# A nanobody against a bacterial serine endoprotease

The starting design is a 115-residue nanobody that sets all three CDR loops against a bacterial serine endoprotease, of which the sequence here may be a single domain.

Target sequence: MSDGQLKDGGKGIKIDEVVKGSPAAQAGLQKDDVIIGVNRDRVNSIAEMRKVLAAKPAIIALQIVRGNESIYLLMR

Starting nanobody: QVQLVESGGGLVQAGGSLRLSCAASGFTFRLYDMYWYRQAPGKEREWVAAINYFDGSAEYADSVKGRFTISRDNAKNTVYLQMNSLKPEDTAVYYCYVEHAGDYWGQGTQVTVSA

In silico complex, binder last:
């Protein structure tokens, strides 16, 4: 993961690679996806995402931009 | 280029209503939370309301709860603030705000509530 950009110049978290068999792979994350949200919270950076995840939510829902589409993924 | 333009301010008597609009351009509006802030003379800018990009849920400052309603229309790239039961202490310049790749503010619209 790295801090990245959307096509509109906005910020997000770019997926640089997905490890086979990992929770990210099982959730359906792909290379070049841009994470823009965790649960209902907009995240602009890895630091912001870590802050949301520090609360240890029971369910992690990711909002992703893939190409021109918005995608909702559940982490197990 | 991110641009936010507020409108709908004016002079109104206490107990009255106004609806503010903020027209947004230069970014993919539906992907961002939108906010209203206000600044009264001699005071710091304060948060008023927010509307979530994902589910459209709204949050409000305690001072406006029950009187103000934030809403959005993603088809029109517009966020609204319906202000009811206005009080003189609501007198301020109202600003639309978005965090895109930085902090972006509109020019503001003046709301003046007379006793």
């Amino acid at each position: 993961m790295s801090d990245g950009q959307l096509k509109d110049g906005g910020k997000g978290i770019k997926i640089d690679e997905v490890v086979k068999g990992s929770p990210a792979a099982q959730a359906g994350l792909q290379k070049d996806d841009v994470i823009i949200g965790v649960n209902r919270d907009r995240v602009n950076s890895i630091a912001e995402m870590r802050k949301v995840l520090a609360a240890k939510p029971a369910i992690i829902a990711l909002q992703i931009v893939r190409g021109n589409e918005s995608i909702y993924l559940l982490m197990r | 280029q991110v641009q936010l333009v507020e409108s709908g301010g004016g002079l109104v008597q206490a107990g009255g209503s106004l609806r503010l609009s903020c027209a947004a351009s230069g970014f993919t509006f539906r992907l961002y939370d939108m906010y209203w802030y206000r600044q009264a003379p001699g005071k710091e800018r304060e948060w008023v309301a927010a509307i979530n990009y994902f589910d459209g849920s709204a949050e409000y400052a305690d001072s406006v709860k029950g009187r103000f309603t934030i809403s959005r229309d993603n088809a029109k790239n517009t966020v609204y603030l319906q202000m009811n039961s206005l009080k003189p202490e609501d007198t301020a310049v109202y600003y639309c705000y978005v965090e895109h790749a930085g902090d972006y503010w509109g020019q503001g619209t003046q709301v003046t509530v007379s006793a």

Residues are numbered sequentially along each chain, without an antibody numbering scheme. The structures and outcomes all come from a model's predictions, and none was measured at the bench.

CDR1 reaches from the target's Asp8 across Arg42 and Ile36 to Ser70. CDR2 gathers around the target's Arg40 and lays aromatic rings against Arg42, Gln63 and Tyr72. CDR3 follows the target's Asp8 to Lys11 stretch and also reaches Asn44, near the helix carrying Glu48. Each variant makes one swap in the running best, initially this design, and is compared with it.

## CDR1 at the target's Ile36

L31G removes the side chain of the binder's Leu31, which packs on the target's Ile36 while its backbone hydrogen-bonds to Arg42. Predicted affinity decreases sharply, and the model cannot place the variant with confidence. Glycine could still make the backbone bond in principle, so the likely costs are the lost hydrophobic contact and a more flexible loop.

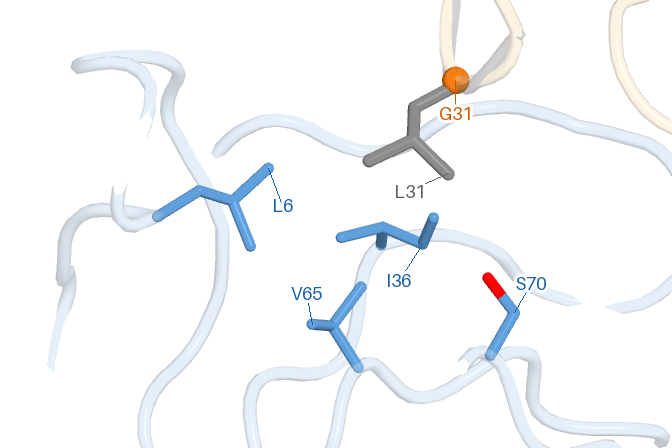
L31G laid onto the earlier pose near the target's Leu6, Ile36, Val65 and Ser70, with the old side chain gray, the new residue orange and target residues blue. Each close-up shows one of several predicted models, with close polar atoms joined by dashes; some don't hold up in repeat predictions, and the text doesn't count them.

## CDR3 along the Asp8 loop and toward Glu48

The binder's His100 lies against the target's Asp8, Gly9 and Gly10, hydrogen-bonding to the Asp8 side chain and to the backbone of Asp8 and Gly10. H100G takes its ring away. This variant ranks lower. Gly100 makes a backbone-to-backbone hydrogen bond with the target's Lys11, but the histidine contacts are gone, as is the bond from neighboring Glu99 to the target's Asn44. The new bond apparently cannot make up for a ring fitted against exposed backbone.

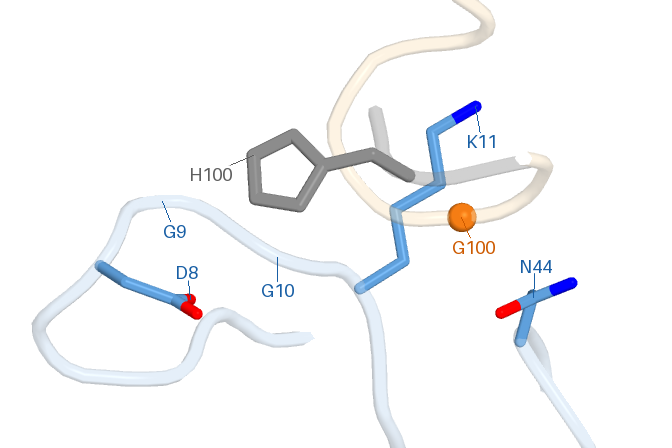
H100G with the target's Asp8, Gly9, Gly10, Lys11 and Asn44.

H100R gives the same position, beside the target's Asp8, a long, positively charged side chain. The predicted effect is strongly negative, and no reliable pose emerges. Arginine can pair with aspartate, but it may be too long to put its donors where the compact imidazole does.

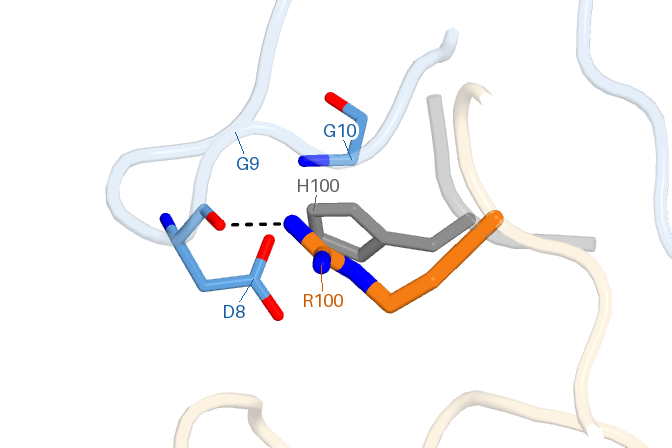
H100R beside the target's Asp8, Gly9 and Gly10.

One residue earlier, the binder's Glu99 hydrogen-bonds to the target's Asn44 and sits near the like charge of Glu48. E99T makes it short and neutral. The variant ranks far lower, with its placement uncertain. Removing the negative charge is evidently not enough; threonine may lack the reach needed here, or its branching may disturb the loop.

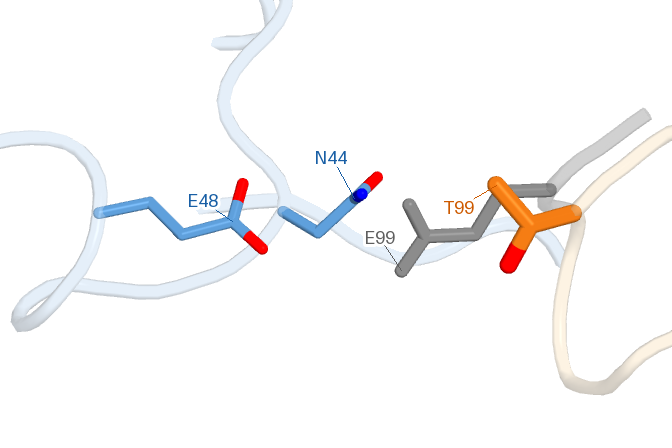
E99T with the target's Asn44 and Glu48.

E99K replaces that glutamate, with its bond to the target's Asn44, with a long side chain of opposite charge. Predicted affinity increases, and this variant becomes the running best. Lys99 only grazes Asn44, so the gain does not appear to come from a better hydrogen bond. More plausibly, lysine keeps the length that threonine lacks while turning repulsion from the target's Glu48 into attraction.

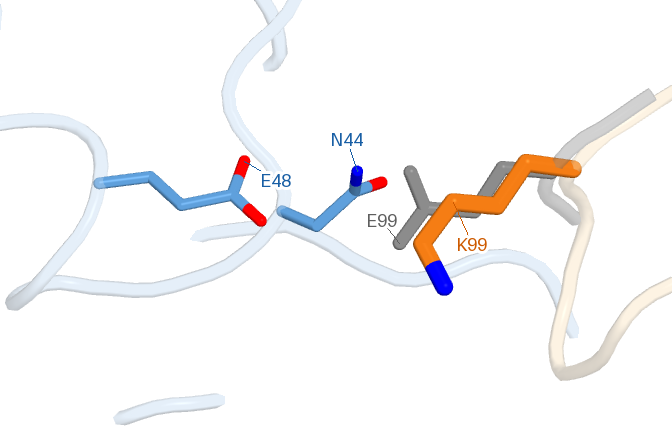
E99K with the target's Asn44 and Glu48.

## The edge of CDR1

With Lys99 in place, G26D adds a carboxylate at the binder's Gly26, which just brushes the target's Asp8. The ranking is essentially unchanged, and the swap is not kept. Asp26 forms no lasting contact with the target, and probably lies too far out for its charge to matter.

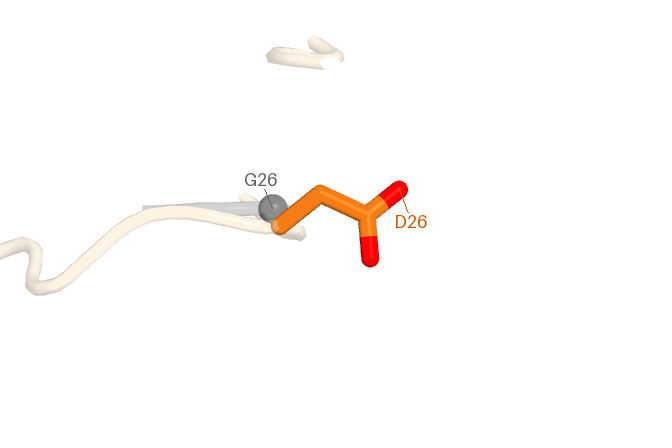
G26D, with no target residue close enough to be drawn.

## CDR2 around Arg40 and Arg42

The binder's Asn52 rests on the target's Arg40 and hydrogen-bonds to its backbone. N52D keeps the shape but exchanges the amide for a carboxylate. Predicted affinity decreases steeply, and the model settles on no convincing pose. An acid near an arginine looks attractive, but the bond here is to backbone. If asparagine donates to the carbonyl, aspartate cannot take over that job.

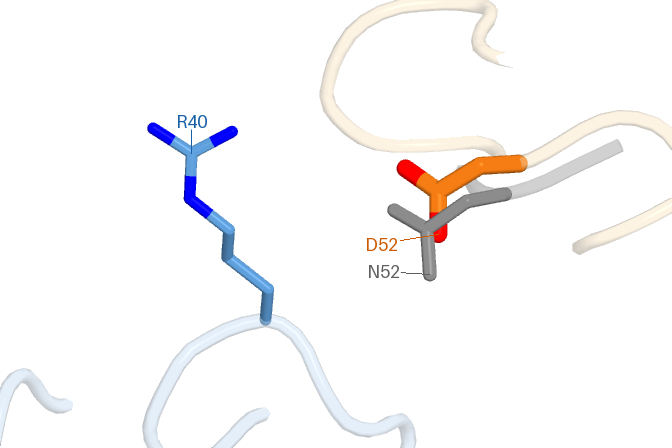
N52D next to the target's Arg40.

N52Q keeps the amide that meets the target's Arg40 and extends it by one methylene. The variant ranks much lower. Gln52 hardly reaches Arg40, while the binder's Leu31 loses packing on the target's Val65, and its Phe54 on Gln63. Together, these swaps suggest that the site needs both asparagine's donor and its exact length.

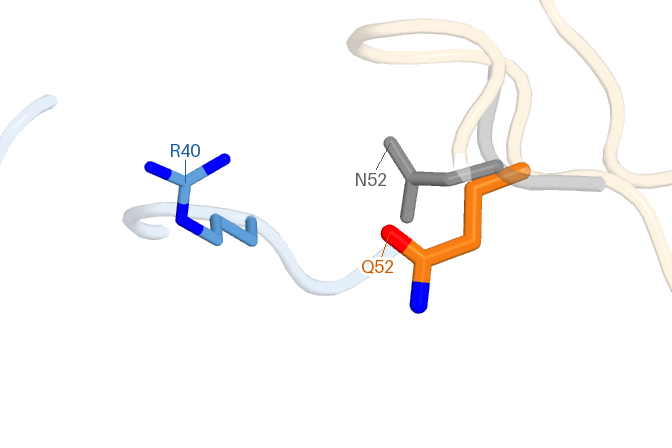
N52Q next to the target's Arg40.

Next door, the binder's Tyr53 packs on the target's Arg42 and hydrogen-bonds to Gln63. Y53Q trades the ring for a flexible amide, and the predicted effect is large and negative. Gln53 still bonds to Gln63, but neither it nor the binder's Tyr32 packs on Arg42, and Phe54 comes off Gln63. The binder's Arg30 also shifts its hydrogen bond from the target's Ser70 to the backbone of Asn68. The ring seems to brace both CDR1 and CDR2 in a way the hydrogen bond alone cannot.

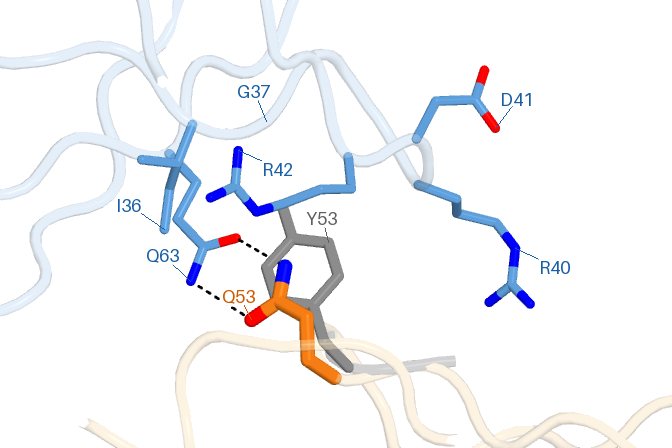
Y53Q among the target's Ile36, Gly37, Arg40, Asp41, Arg42 and Gln63.

## CDR3 beside Lys11

In the running best, the binder's Ala101 makes only glancing contact with the target's Gly9, Gly10 and Lys11. A101S adds a hydroxyl. The predicted effect is positive, and Ser101 joins Lys99 in the new running best. Serine touches the same residues just as lightly, so the contacts do not explain the gain. A small polar group may simply suit this edge of the interface.

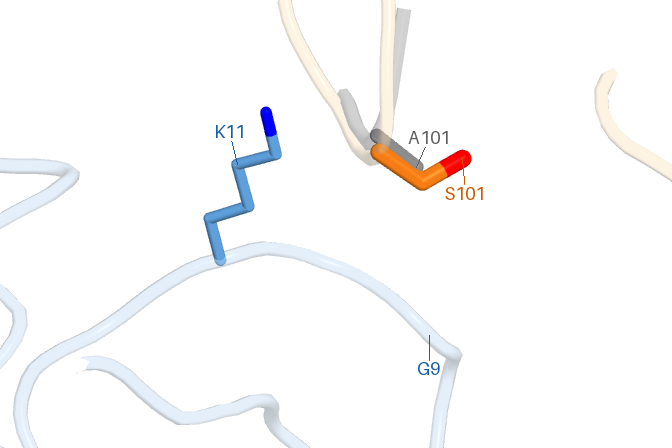
A101S near the target's Gly9 and Lys11.

## The rings facing Gln63 and Asp8

Y53N puts a short amide in place of the binder tyrosine that lies on the target's Arg42 and bonds to Gln63. Predicted affinity decreases greatly. Asn53 holds the Gln63 bond, but the binder's Leu31 loses both its packing on Ile36 and its backbone bond to Arg42, and Arg30 again moves from Ser70 to the Asn68 backbone. The binder's Thr28 gains packing on the target's Asp8, and its Ser57 a bond to Arg40, without making up the loss. As with glutamine, the missing ring is the likely cause.

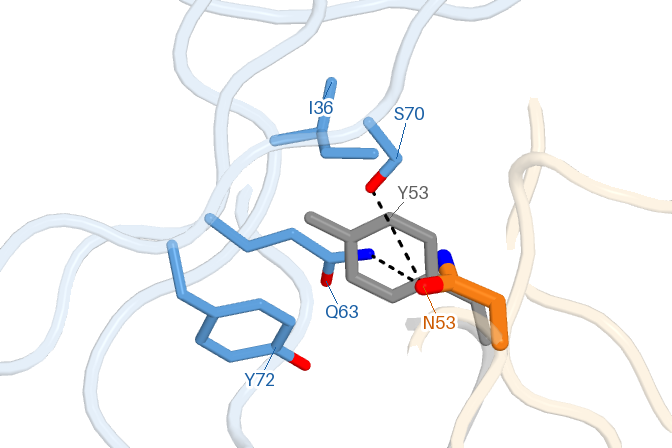
Y53N, with the old binder laid onto the new pose, near the target's Ile36, Gln63, Ser70 and Tyr72.

H100D places an acid where the binder's histidine packs and hydrogen-bonds along the target's Asp8 to Gly10. It ranks far below the running best and yields no dependable pose. A carboxylate would face the like charge of Asp8 and could not donate hydrogen bonds, which may be why it seems more disruptive than glycine was.

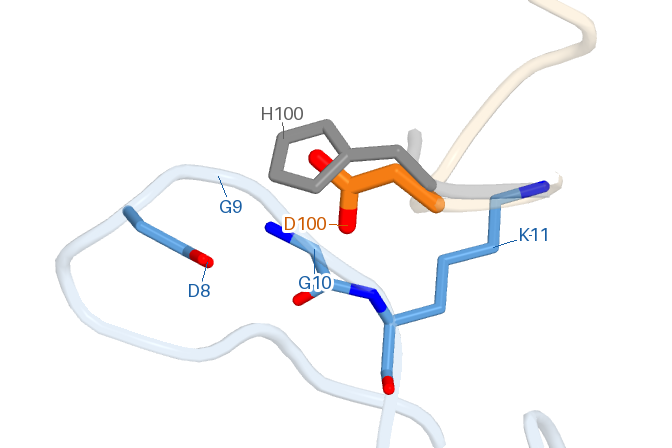
H100D laid onto the earlier pose, beside the target's Asp8, Gly9, Gly10 and Lys11.

The binder's Tyr32 hydrogen-bonds to the target's Asp8 and packs against Asp8, Gly10 and Arg42. Y32G removes the whole side chain. The predicted effect is heavily negative, leaving the binding position unresolved. This ring spans the Asp8 loop and Arg42, so losing it probably opens a gap in the middle of the interface.

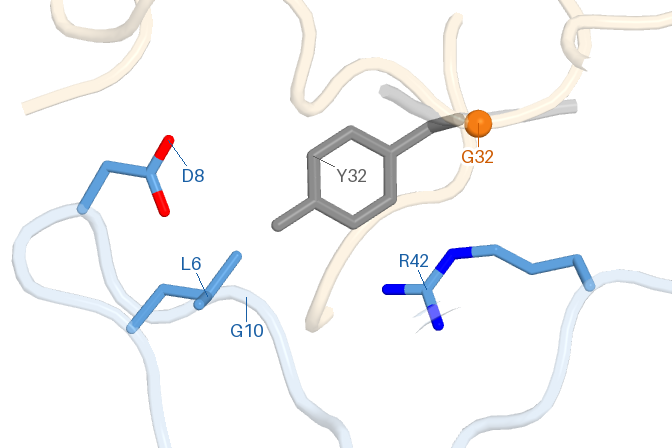
Y32G with the target's Leu6, Asp8, Gly10 and Arg42.

## Charges and rings at Arg40 and Asp8

D55S substitutes a small neutral residue for the binder's Asp55, which forms a salt bridge with the target's Arg40. Predicted affinity decreases. Ser55 makes only slight contact with Arg40, and the lost charge pair is the simplest explanation. An acid thus appears to suit position 55, where it meets the arginine's charged tip, though it does not suit position 52, which meets the backbone.

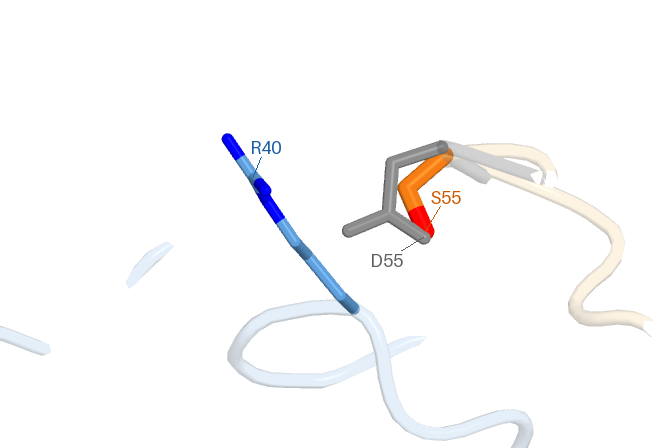
D55S beside the target's Arg40.

H100R is now tried with Lys99 and Ser101 on either side, the histidine still holding the target's Asp8 to Gly10. The variant ranks far lower, as before, and again cannot be docked confidently. The new neighbors do not make room for arginine, which supports the idea that this site depends on histidine's shape and hydrogen-bond geometry.

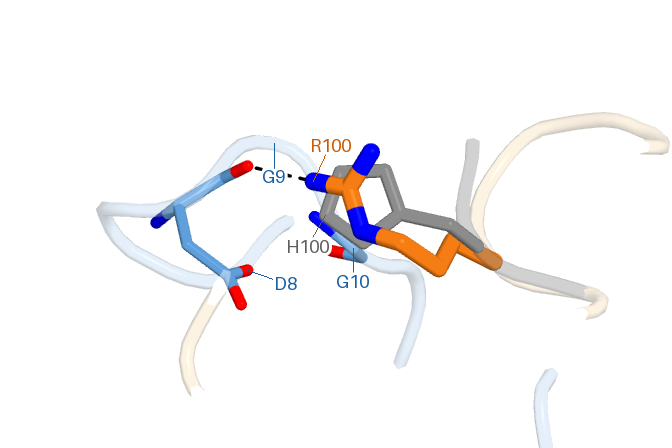
H100R in the later background, with the target's Asp8, Gly9 and Gly10.

The binder's Phe54 packs among the target's Arg40, Gln63 and Tyr72, and F54K exchanges it for a flexible cation. The predicted effect is negative by a wide margin. Lys54 still lies on Tyr72 and bonds to the backbone of the target's Asn39, but no longer packs on Arg40 or Gln63. Elsewhere, the binder's Tyr53 gains packing on Gln63, Ser57 bonds to Arg40, and His100 makes a backbone bond with Lys11. These additions likely count for less than losing a flat ring and bringing positive charge near Arg40.

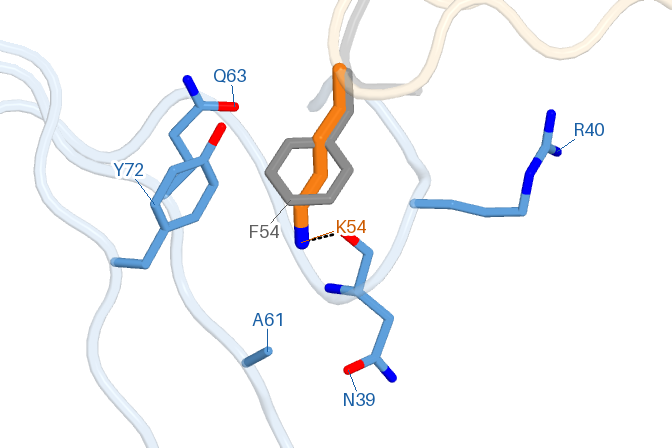
F54K among the target's Asn39, Arg40, Ala61, Gln63 and Tyr72.

## CDR1 at the target's Ser70

R30L puts a hydrophobic side chain in place of the binder's Arg30, which hydrogen-bonds to the target's Ser70. Predicted affinity decreases substantially. Leu30 finds no stable partner, although the binder's His100 picks up the backbone bond to the target's Lys11. Leucine is shorter and its side chain cannot hydrogen-bond, so it is probably a poor match for this polar rim.

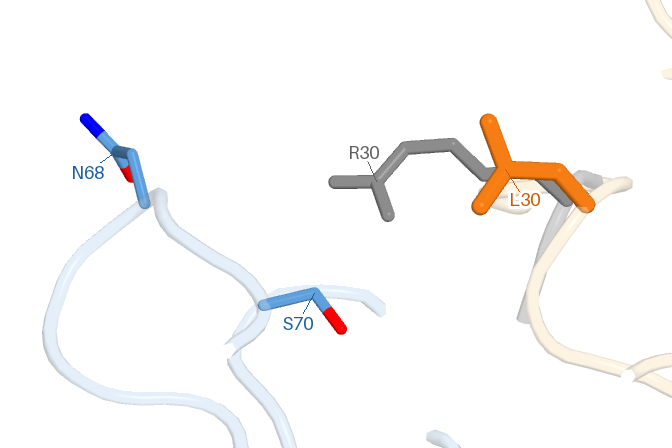
R30L near the target's Asn68 and Ser70.

## The assembled interface

The best design overall carries E99K and A101S.

Final nanobody: QVQLVESGGGLVQAGGSLRLSCAASGFTFRLYDMYWYRQAPGKEREWVAAINYFDGSAEYADSVKGRFTISRDNAKNTVYLQMNSLKPEDTAVYYCYVKHSGDYWGQGTQVTVSA

It ranks far higher than the starting design, and its predicted interface is moderately confident. In this model the binder's Lys99 forms a salt bridge with the target's Glu48, consistent with the charge explanation for that swap.

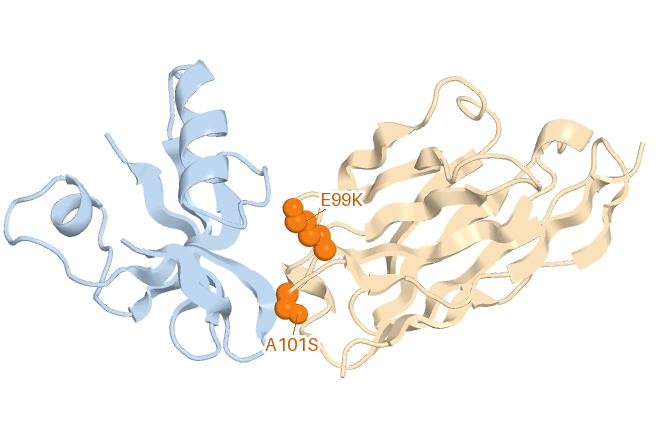
The final complex, with the target pale blue, the binder pale orange and the side chains that differ from the start as orange spheres.

## What this target wants from a binder

The predictions favor a core of rings and hydrophobic packing. The binder's Tyr32 spans the target's Asp8 and Arg42, Tyr53 lies on Arg42 while bonding to Gln63, Phe54 sits among Arg40, Gln63 and Tyr72, and Leu31 covers Ile36. Two polar positions look equally particular: histidine at 100 for the Asp8 to Gly10 loop, and asparagine at 52 for the Arg40 backbone.

Around that core, the model prefers a long cation at 99 facing the target's Glu48, an acid at 55 facing Arg40, and arginine at 30 reaching Ser70. Serine is favored over alanine at 101 for unclear reasons, while position 26 is indifferent to the aspartate tried there.

The predictions argue against cutting core side chains back to glycine, replacing the CDR2 rings with amides or lysine, and putting threonine at 99 or leucine at 30. They also disfavor choosing by charge alone: aspartate at 52 and arginine at 100 each complement a nearby target charge, yet both rank far lower than the residues they replace.